The target was a CarD-like/TRCF RNAP-interacting domain-containing protein from Bacillota, possibly just one domain of it: MNKPSKSKEEKKDAPQFPTYKGKPLVRCGDVIYYGSMRDKYVIKLEIKSKKRVLDMDVADKVTIQLMYTDPDIRSRKQIVKSSIKDGLYLAMDIADAWLERALAE

Our starting point was this 81-residue helical minibinder: NEQLSIDQLLFLAFFIIQELEKKLDKASNKAEKKYLKPKIKKLRSLIKALIKNEEPDSEESKFTQKEILEMFAEFMEEEVQ

Structure prediction before any mutation:
Amino acid sequence: MNKPSKSKEEKKDAPQFPTYKGKPLVRCGDVIYYGSMRDKYVIKLEIKSKKRVLDMDVADKVTIQLMYTDPDIRSRKQIVKSSIKDGLYLAMDIADAWLERALAE
Amino acid sequence: NEQLSIDQLLFLAFFIIQELEKKLDKASNKAEKKYLKPKIKKLRSLIKALIKNEEPDSEESKFTQKEILEMFAEFMEEEVQ
């Protein structure tokens, strides 16, 4: 009998760090960071509102911010450009385009 | 139980400093500001050390991985309120 037992080690001391198109993508509640902090720029997404679709809460208005990563710059002064988009998928597409263009400079 | 990579710790420190600075901007209480400002300063130092691939337990970083994870967990608990 070779049935694997359920062994859940629920030791979650850190978030998992998935990638999207080869860059880190980390969601912390309504805030999503996309990109590496070792690069000059990173993307911050923030879910500003949600709507109900098929018994699920989905993102409605999402703010996209392209930010400098320099730790000596106050967070409010790190914002290079900002936009608001409808839905998380559109916001991610635009965020990826912004980040790719910024990192190619 | 696994030790985080330097890049994972860098991301966490960056996330935490952004959230602490947001709280600082909204703070009206002197006690809250006195609590937040030293943490933000220490996190800037930690981020600079992590960019150089230094461990968080170094004298310059002044934060441990455990402390970083505890701060992160506190923000996640606040999100459920």

The site spanned the target's strands around Val26, Cys28 and Tyr33, its Ser36–Arg38 loop, and a charged stretch from Pro71 to Arg76. Every structure and change in binding you will meet was computed, never measured. Each candidate was built on the best design so far, which we will call the parent.

We began with Asp7→Gln in the binder's first helix, where the aspartate formed a salt bridge with the target's Arg38. Versus the parent, this candidate was predicted to be the stronger binder, and it became the new parent. The pose shifted, and glutamine traded the salt bridge for hydrogen bonds to the target's Ser36 and Met37 backbone. A longer side chain that both donates and accepts hydrogen bonds probably suited this loop.

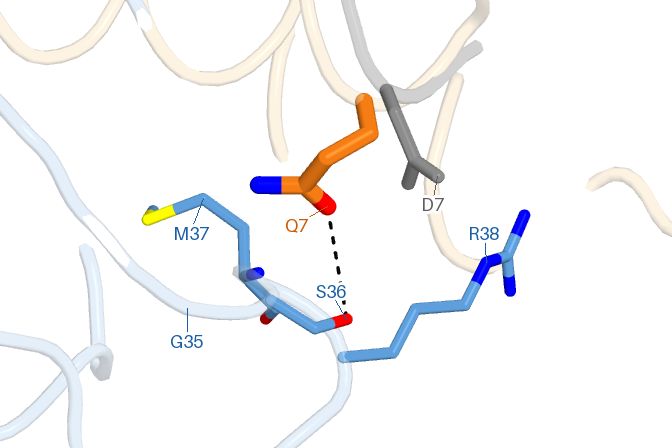
Asp7→Gln by the target's Ser36, Met37 and Arg38, with the old binder laid onto the new pose, the old side chain gray, the new orange and the target blue. Each close-up shows one of several predicted models, with close polar atoms joined by dashes; the text goes by what most predictions agree on, which may be fewer bonds.

Next came Phe15→His, at a ring resting on the target's Cys28, Val31 and Tyr33. The candidate was modelled to bind more tightly and was carried forward. Histidine kept those contacts and added a hydrogen bond to Tyr33, suggesting that a polar ring could use both the tyrosine's surface and its hydroxyl.

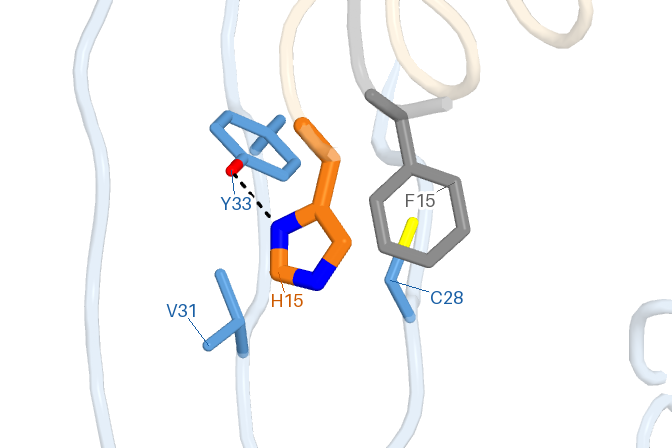
Phe15→His with the target's Cys28, Val31 and Tyr33.

Then Gln7→Trp came together with Val80→Tyr. The glutamine was hydrogen-bonded to the target's Ser36 and Met37, while the valine only grazed its Lys3. The thing to know about this pair is that it greatly weakened the predicted interaction. Tryptophan lay against the target's Pro24 and Ser36 but made neither hydrogen bond, and tyrosine found no lasting partner. Losing those bonds was a plausible cause, though neither replacement was tested alone.

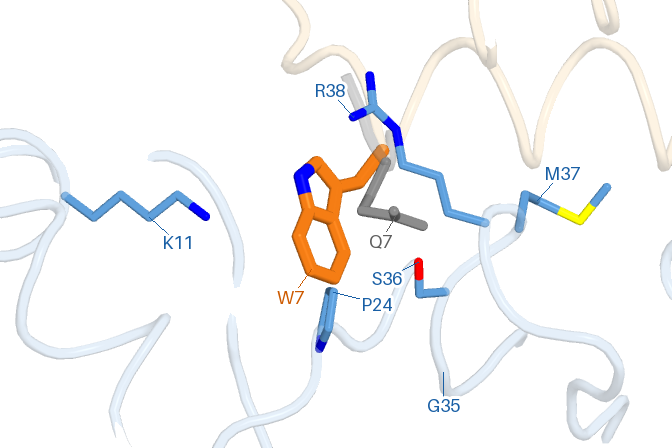
Gln7→Trp with the target's Pro24, Ser36, Met37 and Arg38.

Ile17→Gly removed a first-helix side chain that just brushed the target's Ser75. The computed consequence was severely weakened binding. Glycine made no persistent contact, and the binder's Ile51 lost its backbone hydrogen bond to the target's Arg38. So little direct contact hardly explained the drop; glycine may have destabilized the helix or its packing within the binder.

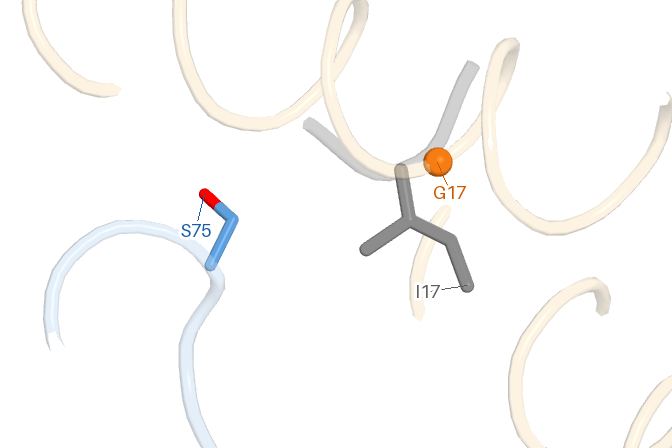
Ile17→Gly near the target's Ser75.

Glu21→Pro was paired with Ile47→Trp. The glutamate bridged to the target's Arg74 and hydrogen-bonded to its Ser75, and the isoleucine touched its Pro71. Predicted affinity was far lower than the parent's. The pose moved, and although tryptophan reached the target's Met37 as well as Pro71, the glutamate's whole network vanished. Proline also disrupts helices, making it the likelier culprit, but the effects were not separated.

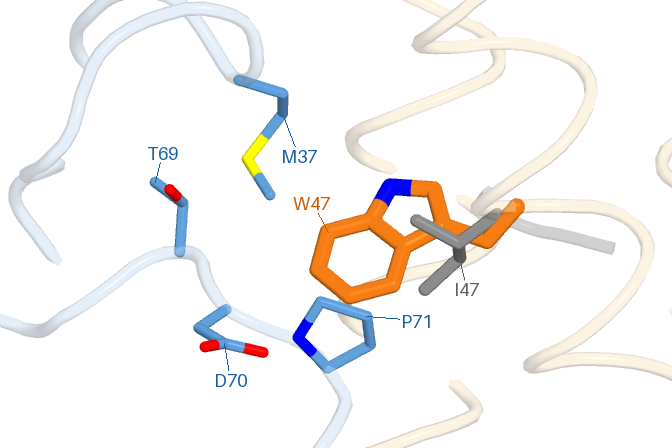
Ile47→Trp with the target's Met37, Thr69 and Pro71.

We returned to the binder's hydrogen-bonding glutamine, beside the target's Ser36 and Met37, with Gln7→Glu. Its modelled hold was neither firmer nor looser, so the parent stayed. Glutamate kept the Ser36 bond and exchanged the Met37 backbone bond for a salt bridge with the target's Arg38. Since the original aspartate had that bridge too, reaching Ser36 perhaps mattered more than charge.

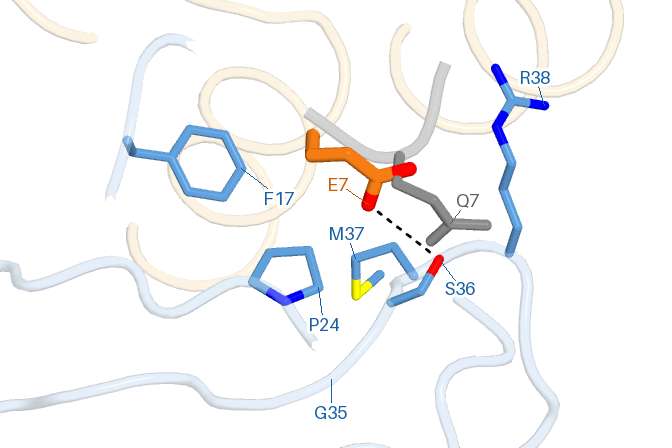
Gln7→Glu with the target's Phe17, Ser36, Met37 and Arg38.

Arg44→Lys arrived with Thr64→Ile. The arginine, in the binder's second helix, hydrogen-bonded to the target's Pro71 backbone but sat near its like-charged Arg74; the threonine, in the third helix, was clear of the target. This candidate was probably the stronger binder, by prediction, and both replacements were kept. Lysine preserved the hydrogen bond without the close approach to Arg74, and isoleucine made no contact. Reduced repulsion may have helped, as may isoleucine's greater liking for helices, so neither can claim the credit.

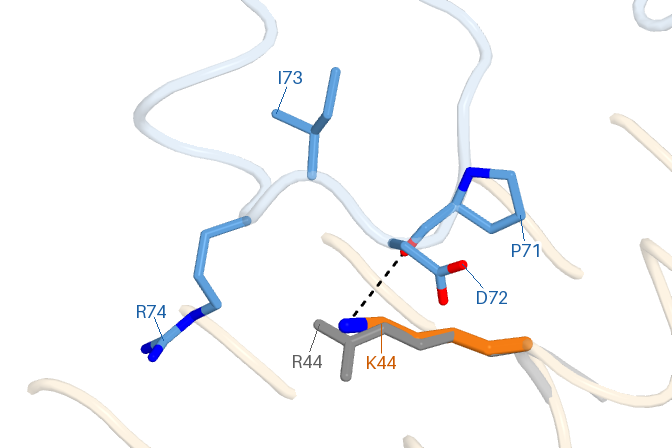
Arg44→Lys with the target's Pro71, Asp72 and Arg74.

Met76→Glu altered a third-helix residue that had no lasting contact in the parent. The candidate was expected to bind just like the parent and was set aside. Glutamate found no partner either, which likely explained the tolerance.

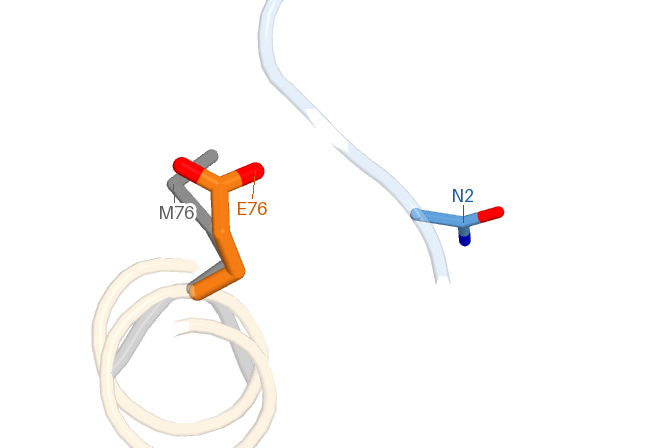
Met76→Glu near the target's Asn2.

Phe11→Met concerned a ring nestled among the target's Val26, Tyr33, Gly35, Met37 and Val42. It left the predicted interaction essentially alone, and the parent kept phenylalanine. Methionine still touched Val26, Tyr33 and Met37, so a flexible hydrophobic chain apparently covered enough of this patch.

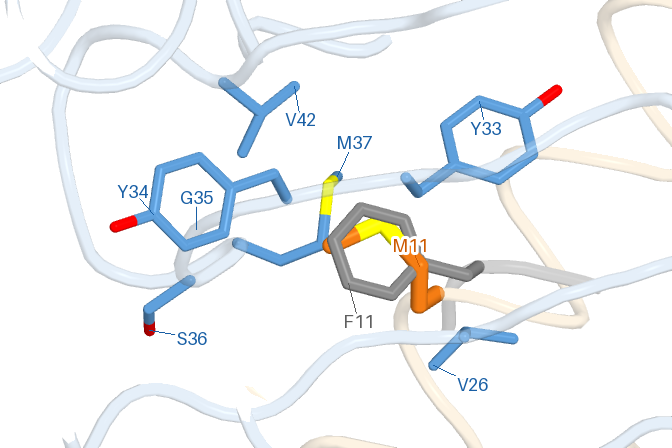
Phe11→Met with the target's Val26, Tyr33, Met37 and Val42.

With Leu4→Ile we moved near the binder's N-terminus, where leucine had no regular partner. The modelled consequence was preserved binding, with no change of parent. Isoleucine reached the target's Phe17, but this peripheral contact seemed to add little.

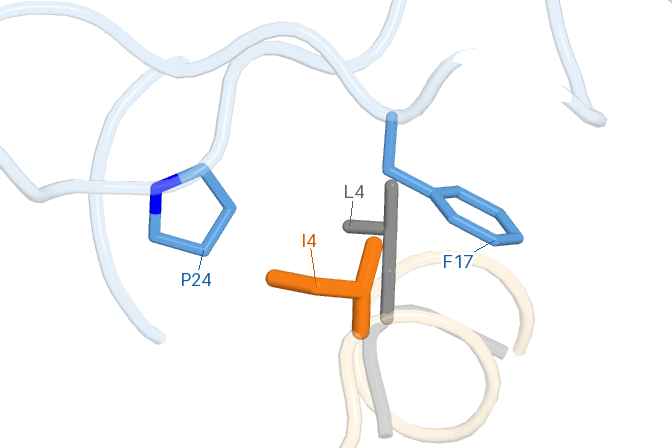
Leu4→Ile by the target's Phe17 and Pro24, with the old binder laid onto the new pose.

Ser28→Thr and Glu54→Asp changed two binder loop residues, neither consistently touching the target. Computed affinity was similar, and neither was retained. Threonine stayed out of contact, while aspartate gained a salt bridge with the target's Arg38. Exposed salt bridges often gain little over contact with water, which may have applied here.

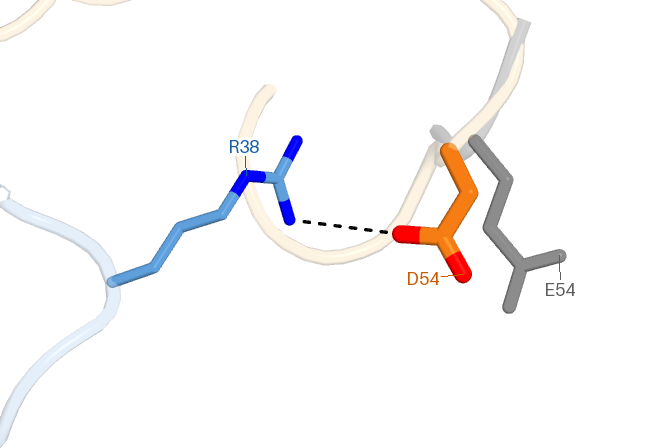
Glu54→Asp with the target's Arg38.

Phe14→Trp was combined with Ala31→Gly. The phenylalanine lay against the target's Tyr33, Met37, Met67 and Gln78; the alanine, in the second helix, was off the interface. Judged against the parent, the predicted hold was looser. Tryptophan kept those partners, added the target's Val42 and hydrogen-bonded to Gln78, while the binder's Gln18 and Glu21 lost some packing. The larger ring may have displaced its neighbors, or glycine, still out of contact, may have loosened its helix.

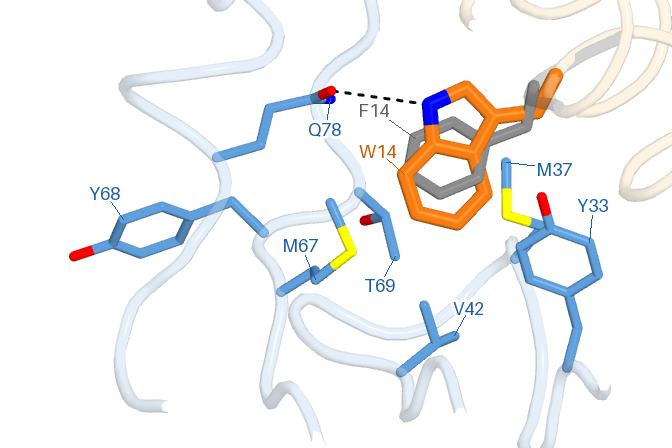
Phe14→Trp with the target's Tyr33, Met37, Val42, Met67 and Gln78.

Asn1→Ser changed the binder's very first residue, which did not engage the target. The models made it an equally good binder, and the parent stood. Serine also stayed clear, presumably leaving the interface undisturbed.

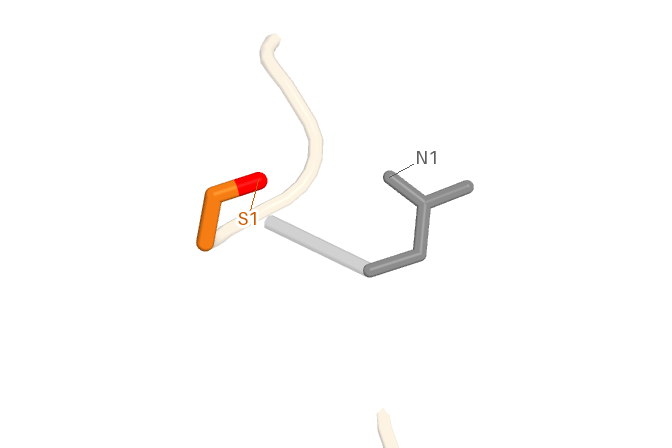
Asn1→Ser, with the old binder laid onto the new pose and no target residue near enough to draw.

Leu4→Asp put a charge at that unpartnered first-helix leucine. This candidate was predicted to bind much as the parent did and was not adopted. Aspartate touched the target's Phe17, just as isoleucine had, suggesting that this edge position cared little about chemistry.

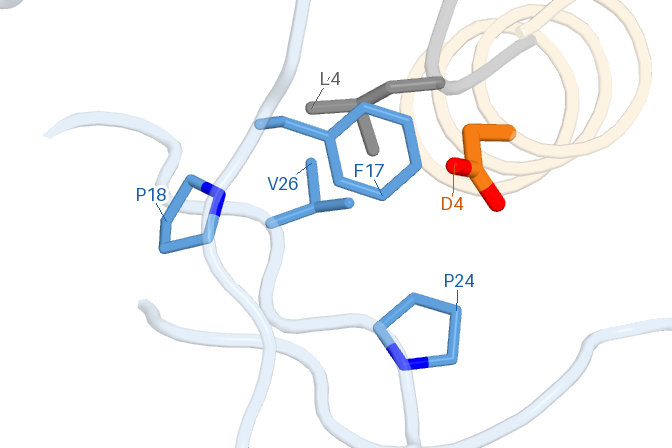
Leu4→Asp with the target's Phe17, Pro24 and Val26.

Phe11→Asp came with Lys44→Leu. The ring filled the target's patch around Val26, Tyr33 and Met37, and the binder's lysine hydrogen-bonded to the target's Pro71 backbone. The pair drastically weakened the predicted interaction. No reliable pose emerged, so we could not read new contacts. Burying a charge where phenylalanine and methionine had both fitted was probably costly, but leucine could not supply the lysine's hydrogen bond either.

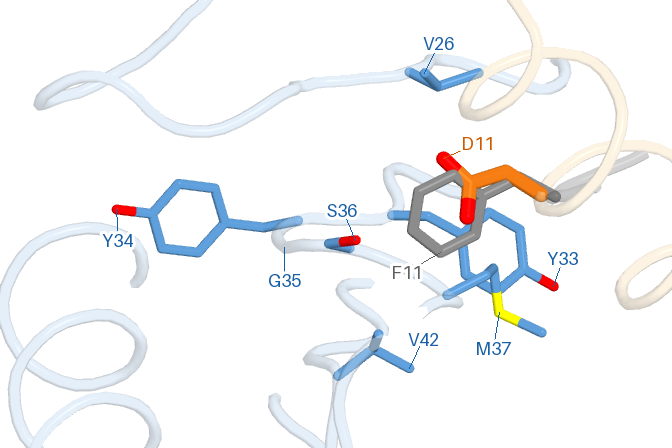
Phe11→Asp, laid onto the parent's pose, with the target's Val26, Tyr33, Met37 and Val42.

Ile51→Leu was joined by Asp57→Asn. The isoleucine's backbone hydrogen-bonded to the target's Arg38, and the aspartate sat in a binder loop without a target partner. The computed consequence was unchanged binding, so the parent remained. Leucine kept the bond and leaned on Arg38, while asparagine made no contact. A backbone bond can plausibly survive such a mild side-chain swap.

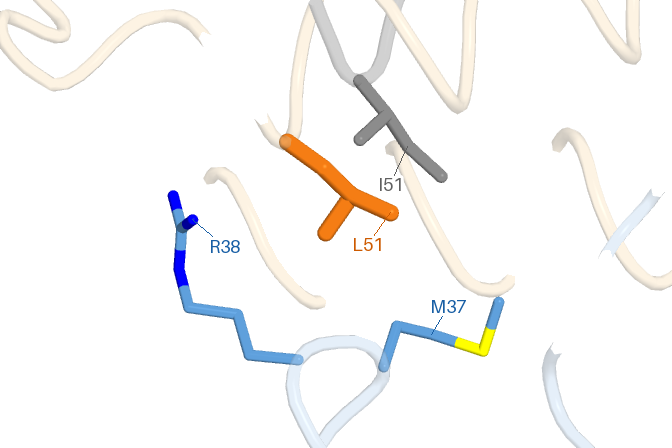
Ile51→Leu with the target's Met37 and Arg38.

The best design overall therefore carried Asp7→Gln, Phe15→His, Arg44→Lys and Thr64→Ile. It was predicted to bind far better than the start, with a confidently modelled interface, and its sequence was: NEQLSIQQLLFLAFHIIQELEKKLDKASNKAEKKYLKPKIKKLKSLIKALIKNEEPDSEESKFIQKEILEMFAEFMEEEVQ

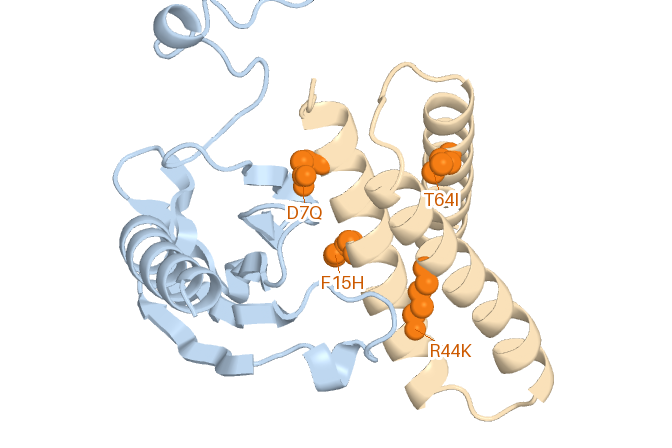
The final complex, with the target pale blue, the binder pale orange and side chains that differ from the start as orange spheres.

So what did this target want? The predictions favored an interface carried mainly by the binder's first helix. Position 11 suited phenylalanine or methionine against the target's Val26, Tyr33 and Met37, with Phe14 alongside. Position 7 favored glutamine or glutamate, able to hydrogen-bond to the target's Ser36, and position 15 favored histidine, which both packed and hydrogen-bonded at the target's Tyr33. The binder's Gln18 added polar contacts, and its Glu21 and Asp25 met the target's Arg74, with Asp25 also reaching Arg76. From the second helix, Lys44 and Lys48 engaged the target's Pro71 and Asp72, and the backbone at 51 held its Arg38.

The predictions argued against glycine at binder position 17. Less certainly, because these came in pairs, they argued against glycine or proline elsewhere in the helices, charge at 11, tryptophan at 7 or 14, and giving up the acid at 21. Extra contacts around the rim brought no predicted gain.